The target was a bacterial nitroreductase family deazaflavin-dependent oxidoreductase.

Target sequence: MTSSGYDCSRRPINSASSSRRTKINSSSKRSSEQYLYLISRGRRSGLPREIEIWFTEREGRFFVIAEYSTSKWVENIRSNPAVQVRVAGAQFAASARILSPETEPLLVIAVQNLSKEKYGWGDGLVVELLPSTRSEGP

Starting minibinder sequence: PSQEEMEALYRMMLAMYRYMRANMNLSSEEMKALNRMYMATRRMLRRALREMAAAGGEEVDFDDLQ

In silico complex, binder last:
Amino acid sequence: MTSSGYDCSRRPINSASSSRRTKINSSSKRSSEQYLYLISRGRRSGLPREIEIWFTEREGRFFVIAEYSTSKWVENIRSNPAVQVRVAGAQFAASARILSPETEPLLVIAVQNLSKEKYGWGDGLVVELLPSTRSEGP
Amino acid sequence: PSQEEMEALYRMMLAMYRYMRANMNLSSEEMKALNRMYMATRRMLRRALREMAAAGGEEVDFDDLQ
Repeated sequence: MTSSGYDCSRRPINSASSSRRTKINSSSKRSSEQYLYLISRGRRSGLPREIEIWFTEREGRFFVIAEYSTSKWVENIRSNPAVQVRVAGAQFAASARILSPETEPLLVIAVQNLSKEKYGWGDGLVVELLPSTRSEGP
Repeated sequence: PSQEEMEALYRMMLAMYRYMRANMNLSSEEMKALNRMYMATRRMLRRALREMAAAGGEEVDFDDLQ
């Protein structure tokens, strides 16, 4: 508890961003990781904002779930869907897309169920993170 | 919600978060139970803080801890 006033929702997560370079089998190792780091751009400031968040992976895409549609990071990606993703020691650019249960009910349910299986929680707004460059290697 | 109750919820939320980070080797069922309790505690604290914001306070965002 050494930093920024009462904005406690951010402090412990940033310290977990240490990058260790190891040879990791990408898909299997990423599935065992507990956290993904999503870097979005602040809607008004334009400054990078990093959050630590639970995630799932399916068919080469990553998914995160917001408890509320009014969360700051959700508003940021509505304004600018170009994000950076850091997971299992790899960092890459991605495009964030908020899924609609009305237009894609099966995908939303599938991701929510994956999150329930992995974490015990999956209720919320599903956001797809699609890698936008092919520089993401294992 | 009293100030004391909000402080207790906040301490509980932080304790659960720290425990989950330190004990990532818990069984799948133990981890899920803690995650559910953490999310429930977080929701209760958010509700209390939103009630304070409605009375003139500033809204707090907890999404960075998910």

All structures and effects on binding described here were computed, and none was tested experimentally.

With L14I/D63Y, predicted binding was essentially unchanged, and the starting design remained the parent, the best design so far. Binder position 14 made no lasting contact as either residue. Asp63 had hydrogen-bonded to target Ser71 and lain against Trp73, whereas Tyr63 rested on target Arg49 in a shifted pose, perhaps offsetting the lost contacts.

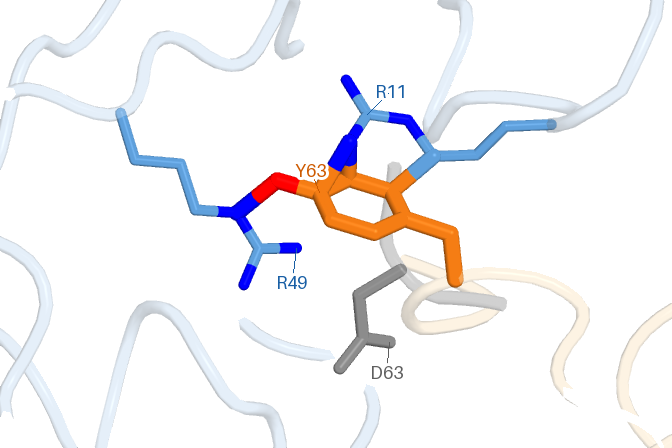
D63Y near target Arg11 and Arg49, with the old side chain in gray, the new one in orange and target residues in blue. Here and below, any dashes link polar atoms that lie close in one sampled model; the description keeps to bonds found in a majority of the models.

As for R36E/D64E, the mutant was predicted to bind far worse and could not be placed reliably. Binder Arg36 had only grazed target Gly120, and Asp64 had sat near the like-charged target Asp7. The added negative charge may have been unfavorable, but these sparse contacts explained little.

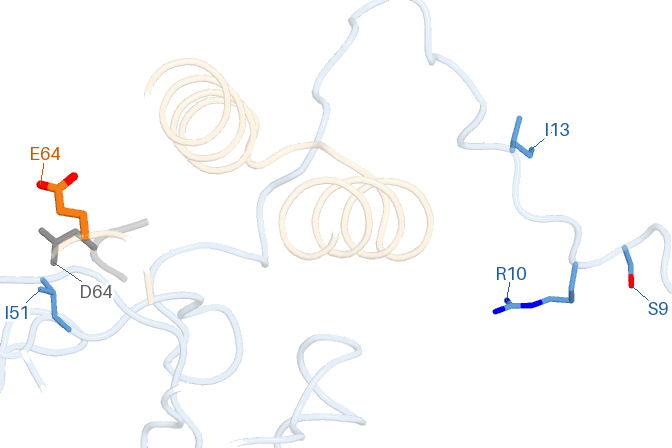
D64E with target Ser9, Arg10, Ile13 and Ile51.

Between the parent and Y17R/M24P, the better predicted binder was the mutant, which became the new parent. Tyr17, in the binder's first helix, had hydrogen-bonded to target Glu52. In a shifted pose, Arg17 formed a salt bridge with that carboxylate and lay against target Tyr35, plausibly a better match for an acid beside an aromatic ring. Binder position 24 made no stable contact before or after.

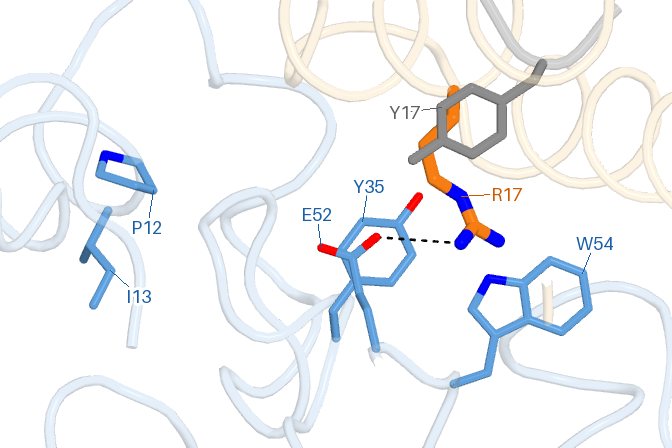
Y17R with target Pro12, Ile13, Tyr35, Glu52 and Trp54.

R21V was expected to fall far behind the parent and gave no dependable pose. Binder Arg21 had also lain against target Tyr35 and paired with Glu52. Short, uncharged valine presumably lacked both the reach and the charge for this role.

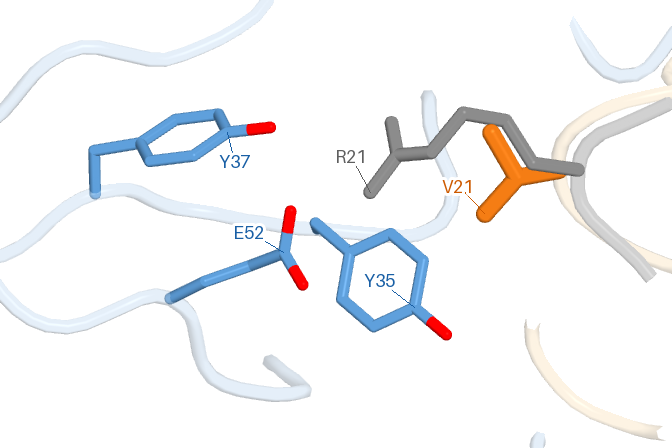
R21V with target Tyr35, Tyr37 and Glu52.

With N25W/R43M, predicted binding deteriorated sharply, and the placement was uncertain. Binder Asn25 had made no regular contact, but Arg43, in the second helix, had formed a salt bridge with target Glu67 that methionine could not supply. The bulky tryptophan in the loop may also have contributed.

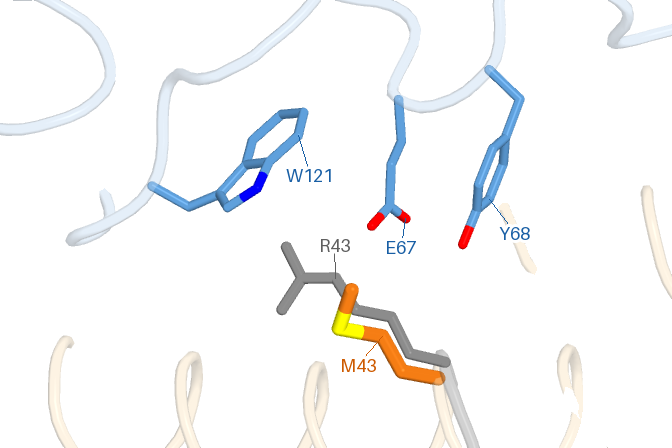
R43M, overlaid on the parent's pose, with target Glu67, Tyr68 and Trp121.

Modeling placed R21L/Q66R far below the parent, without a reliable complex. Leucine, like valine, removed the charge facing target Glu52. The binder's terminal Gln66 had contacted target Ile53 and hydrogen-bonded to the Ile65 backbone, so arginine there could have done separate harm.

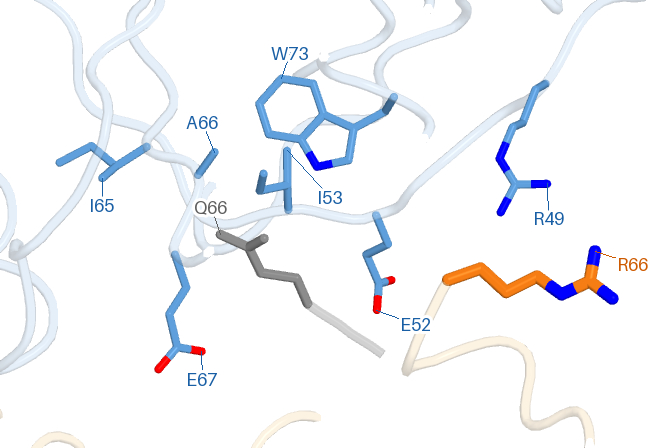
Q66R, overlaid on the parent's pose, with target Arg49, Glu52, Ile53, Ile65, Ala66, Glu67 and Trp73.

P24T was predicted to leave binding about the same, and the parent was retained. Neither residue in this binder loop engaged the target consistently. This tolerance suggested that the earlier gain owed more to Arg17 than to proline.

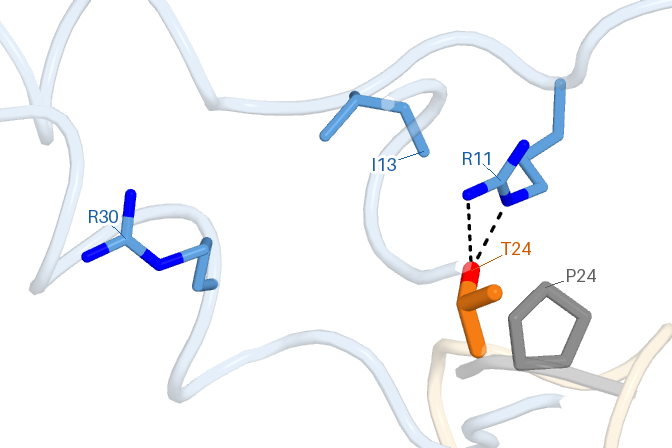
P24T with target Arg11, Ile13 and Arg30.

In the case of R42A/R43E, the binder was expected to bind far worse, and no trustworthy pose emerged. Both binder arginines had formed salt bridges with target Glu67, and Arg42 had also leaned on Tyr68. Removing one charge and reversing the other probably turned attraction into repulsion.

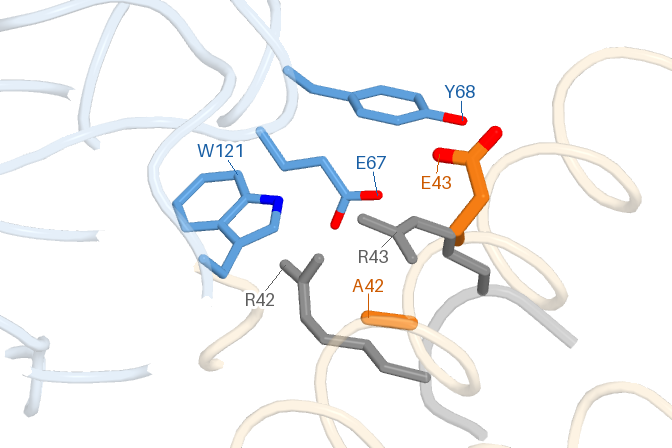
R42A/R43E with target Glu67, Tyr68 and Trp121.

Of the parent and R21K/R46H, the predictions favored the mutant, and both mutations were carried forward. Binder Lys21 preserved the contacts with target Tyr35 and Glu52, while His46 lay against target Tyr68 as arginine had. Binder Gln66 gained a main-chain hydrogen bond with target Trp54. The tail may thus have been better seated, although neither mutation could be credited alone.

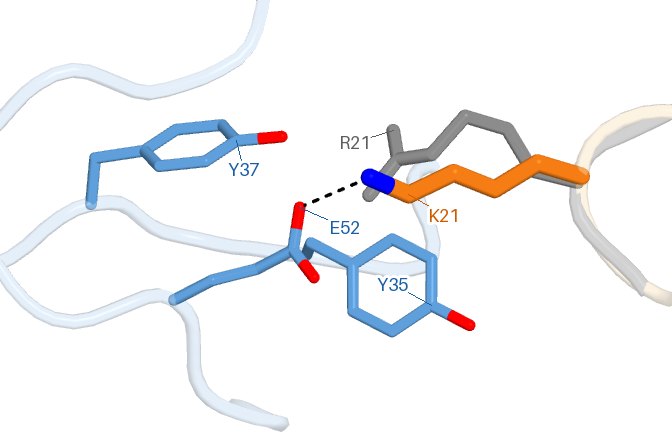
R21K with target Tyr35, Tyr37 and Glu52.

M39Y/D64N was expected to trail the parent by a wide margin and had no well-defined pose. Binder Met39 had nestled against target Trp54, Glu67 and Trp121, where a rigid ring might fit less well than a flexible chain. Asp64 had only brushed target Ile51, but its lost charge could also have mattered.

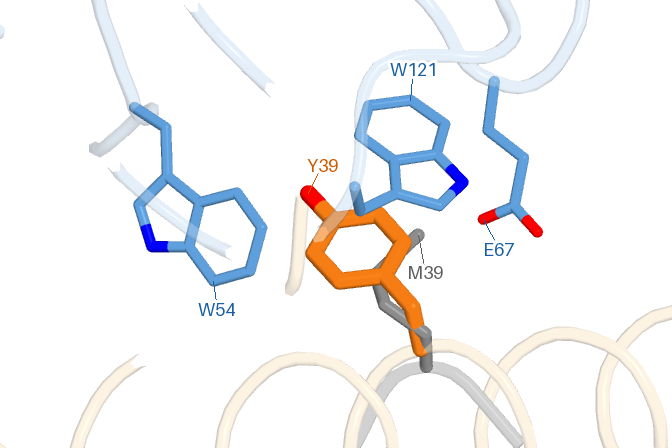
M39Y with target Trp54, Glu67 and Trp121.

With Y38F, predicted binding improved, and this mutant became the parent. Neither ring in the binder's second helix made a persistent target contact, although binder Asp63 gained a hydrogen bond to target Ser71. Any benefit from removing the hydroxyl was probably indirect.

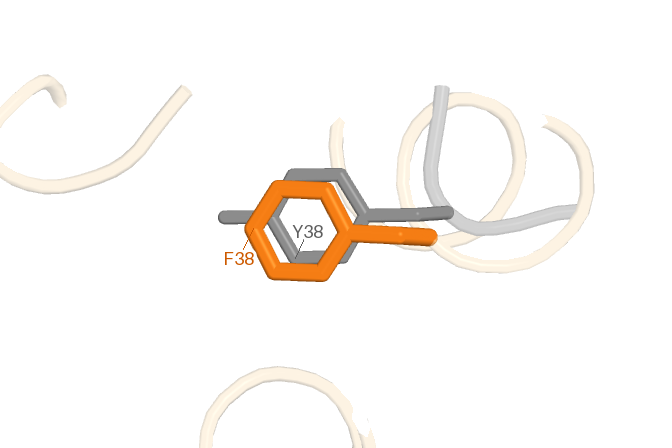
Y38F, with no target residue close enough to be drawn.

The calculations put M20V/N35Q far below the parent. Binder Asn35 had rested on target Trp54 and hydrogen-bonded to the Tyr119 backbone. The longer Gln35 touched both residues but bonded to target Gln34 instead. Binder Val20 contacted target Tyr35 more fully than methionine had, yet Arg17 lost its hydrogen bond to that tyrosine. Binder Lys32 and Met39 also lost their respective contacts with target Tyr119 and Glu67, suggesting a wider disturbance.

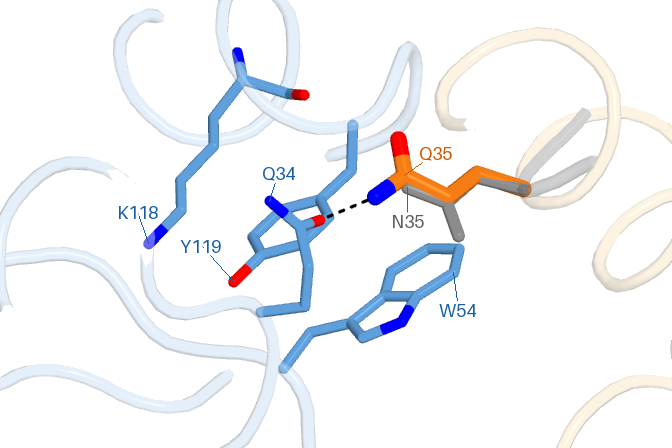
N35Q with target Gln34, Trp54, Lys118 and Tyr119.

Introducing R17S was predicted to compromise binding severely. Binder Arg17 had engaged target Tyr35 and Glu52, whereas serine merely skimmed target Ile13. The pose shifted, and although binder Tyr10 reached target Cys8, tail residues 64 to 66 lost their contacts with Glu52. A long polar side chain here seemed to stabilize more than its own contacts.

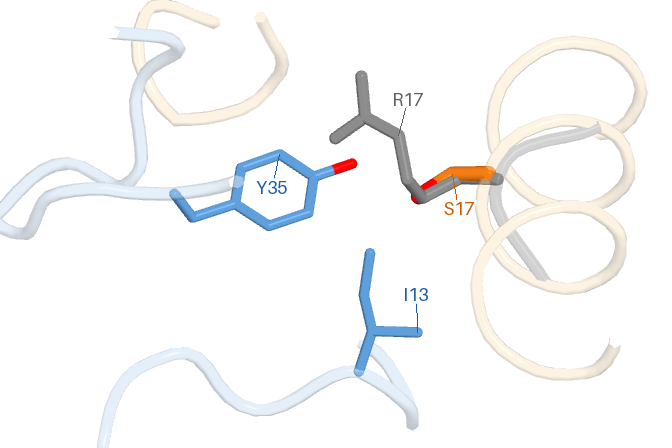
R17S with target Ile13 and Tyr35.

As for R42K, the modeled binder ended up far weaker despite keeping its charge. Lysine hardly reached target Glu67 and Tyr68, both engaged by arginine. Binder Gln66 gained contact with target Trp54 but lost its bond to the Glu67 backbone, and Leu65 left target Glu52. Arginine's length and broad guanidinium group apparently mattered.

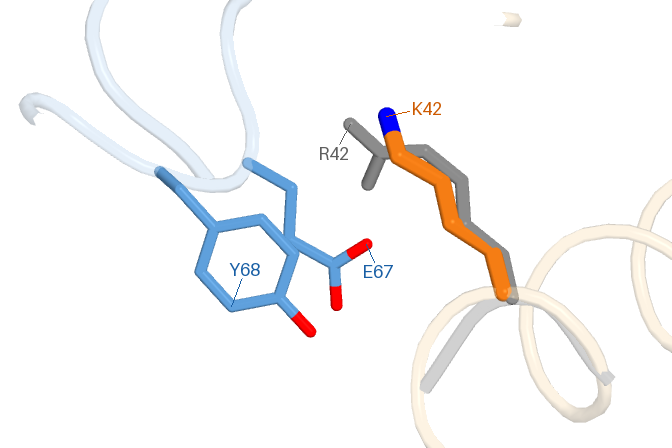
R42K with target Glu67 and Tyr68.

Comparing the parent with N35I/D64N, the parent was by far the better predicted binder, and the mutant had no credible pose. Isoleucine at binder position 35 could not reproduce asparagine's side-chain hydrogen bonding to the target Tyr119 backbone. Binder Asp64 had bonded to target Glu52 through main-chain atoms, which asparagine retains, so that contact offered no explanation.

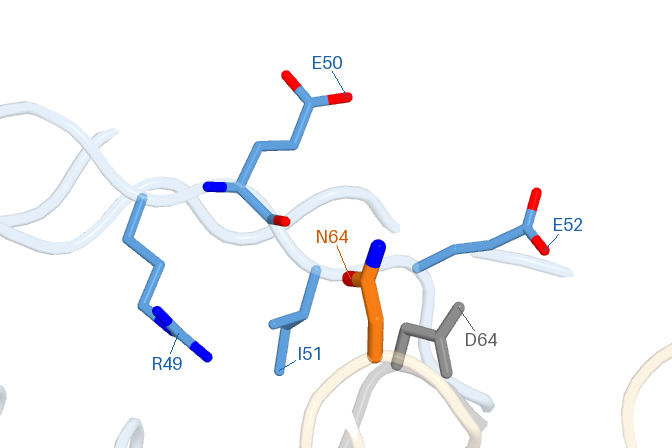
D64N with target Arg49, Glu50, Ile51 and Glu52.

K32M/M39F was expected to come out far behind the parent and could not be positioned with confidence. Binder Lys32 had hydrogen-bonded to the target Glu117 backbone while lying along Tyr119 and Gly120, and methionine lacked its donor group. Phenylalanine again put a ring beside target Trp54 and Trp121. Either mutation could have been responsible.

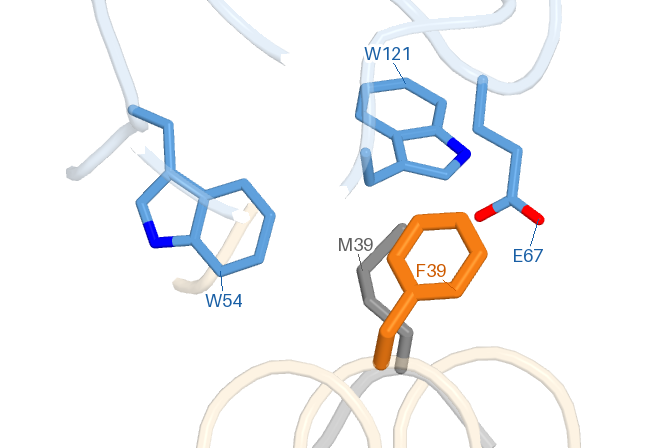
M39F with target Trp54, Glu67 and Trp121.

With R17D/K32R, predicted binding declined steeply. Binder Arg32 kept lysine's contacts, but Asp17 set a negative charge beside target Glu52, the likelier cause. In the shifted pose, the binder's tail lost contacts with target Ser71 and Glu52. New contacts with target Arg49, Tyr119 and Gly120 evidently did not compensate.

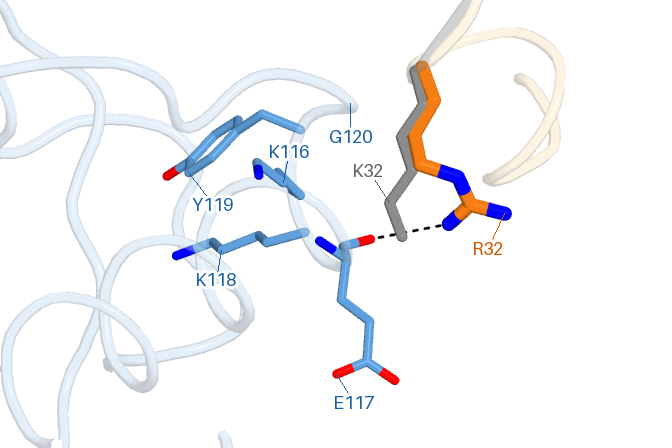
K32R with target Lys116, Glu117, Lys118, Tyr119 and Gly120.

The best design overall carried Y17R/R21K/M24P/Y38F/R46H. It had a confidently modeled interface and was predicted to bind far better than the starting design.

Final sequence: PSQEEMEALYRMMLAMRRYMKANPNLSSEEMKALNRMFMATRRMLHRALREMAAAGGEEVDFDDLQ

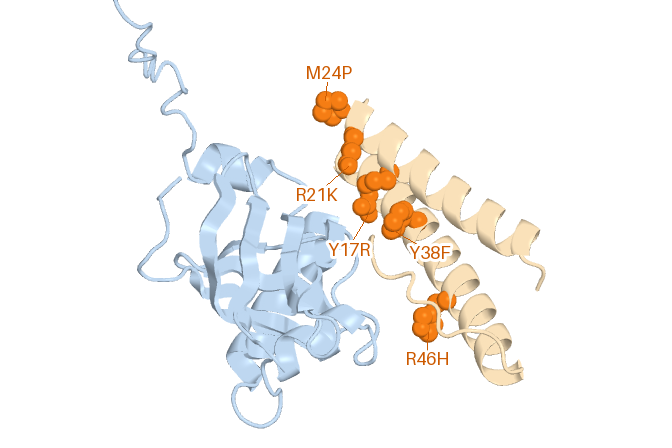
The final complex, with the target in pale blue, the binder in pale orange and the mutated side chains as orange spheres.

Overall, the predictions favored long, basic binder side chains facing two target glutamates: Arg17 and Lys21 at Glu52 and its neighbor Tyr35, and Arg42 and Arg43 at Glu67, with His46 against Tyr68. They also favored binder Lys32 and Asn35 as donors to the target backbone at Glu117 and Tyr119, and flexible Met39 against target Trp54 and Trp121. In the binder's tail, Asp61 paired with target Arg49, Asp63 bonded to Ser71, and Asp64 and Gln66 made main-chain bonds to the target around Glu52. Away from the interface, binder position 24 was tolerant, and phenylalanine was preferred to tyrosine at 38.

The clearest things to avoid, by prediction, were a short or acidic residue at binder position 17, an uncharged aliphatic one at 21, and even lysine at 42. Rings at 39 and replacements of Asn35, Arg43 or Asp64 also accompanied large predicted losses, but only in double mutants, which left their individual effects unresolved.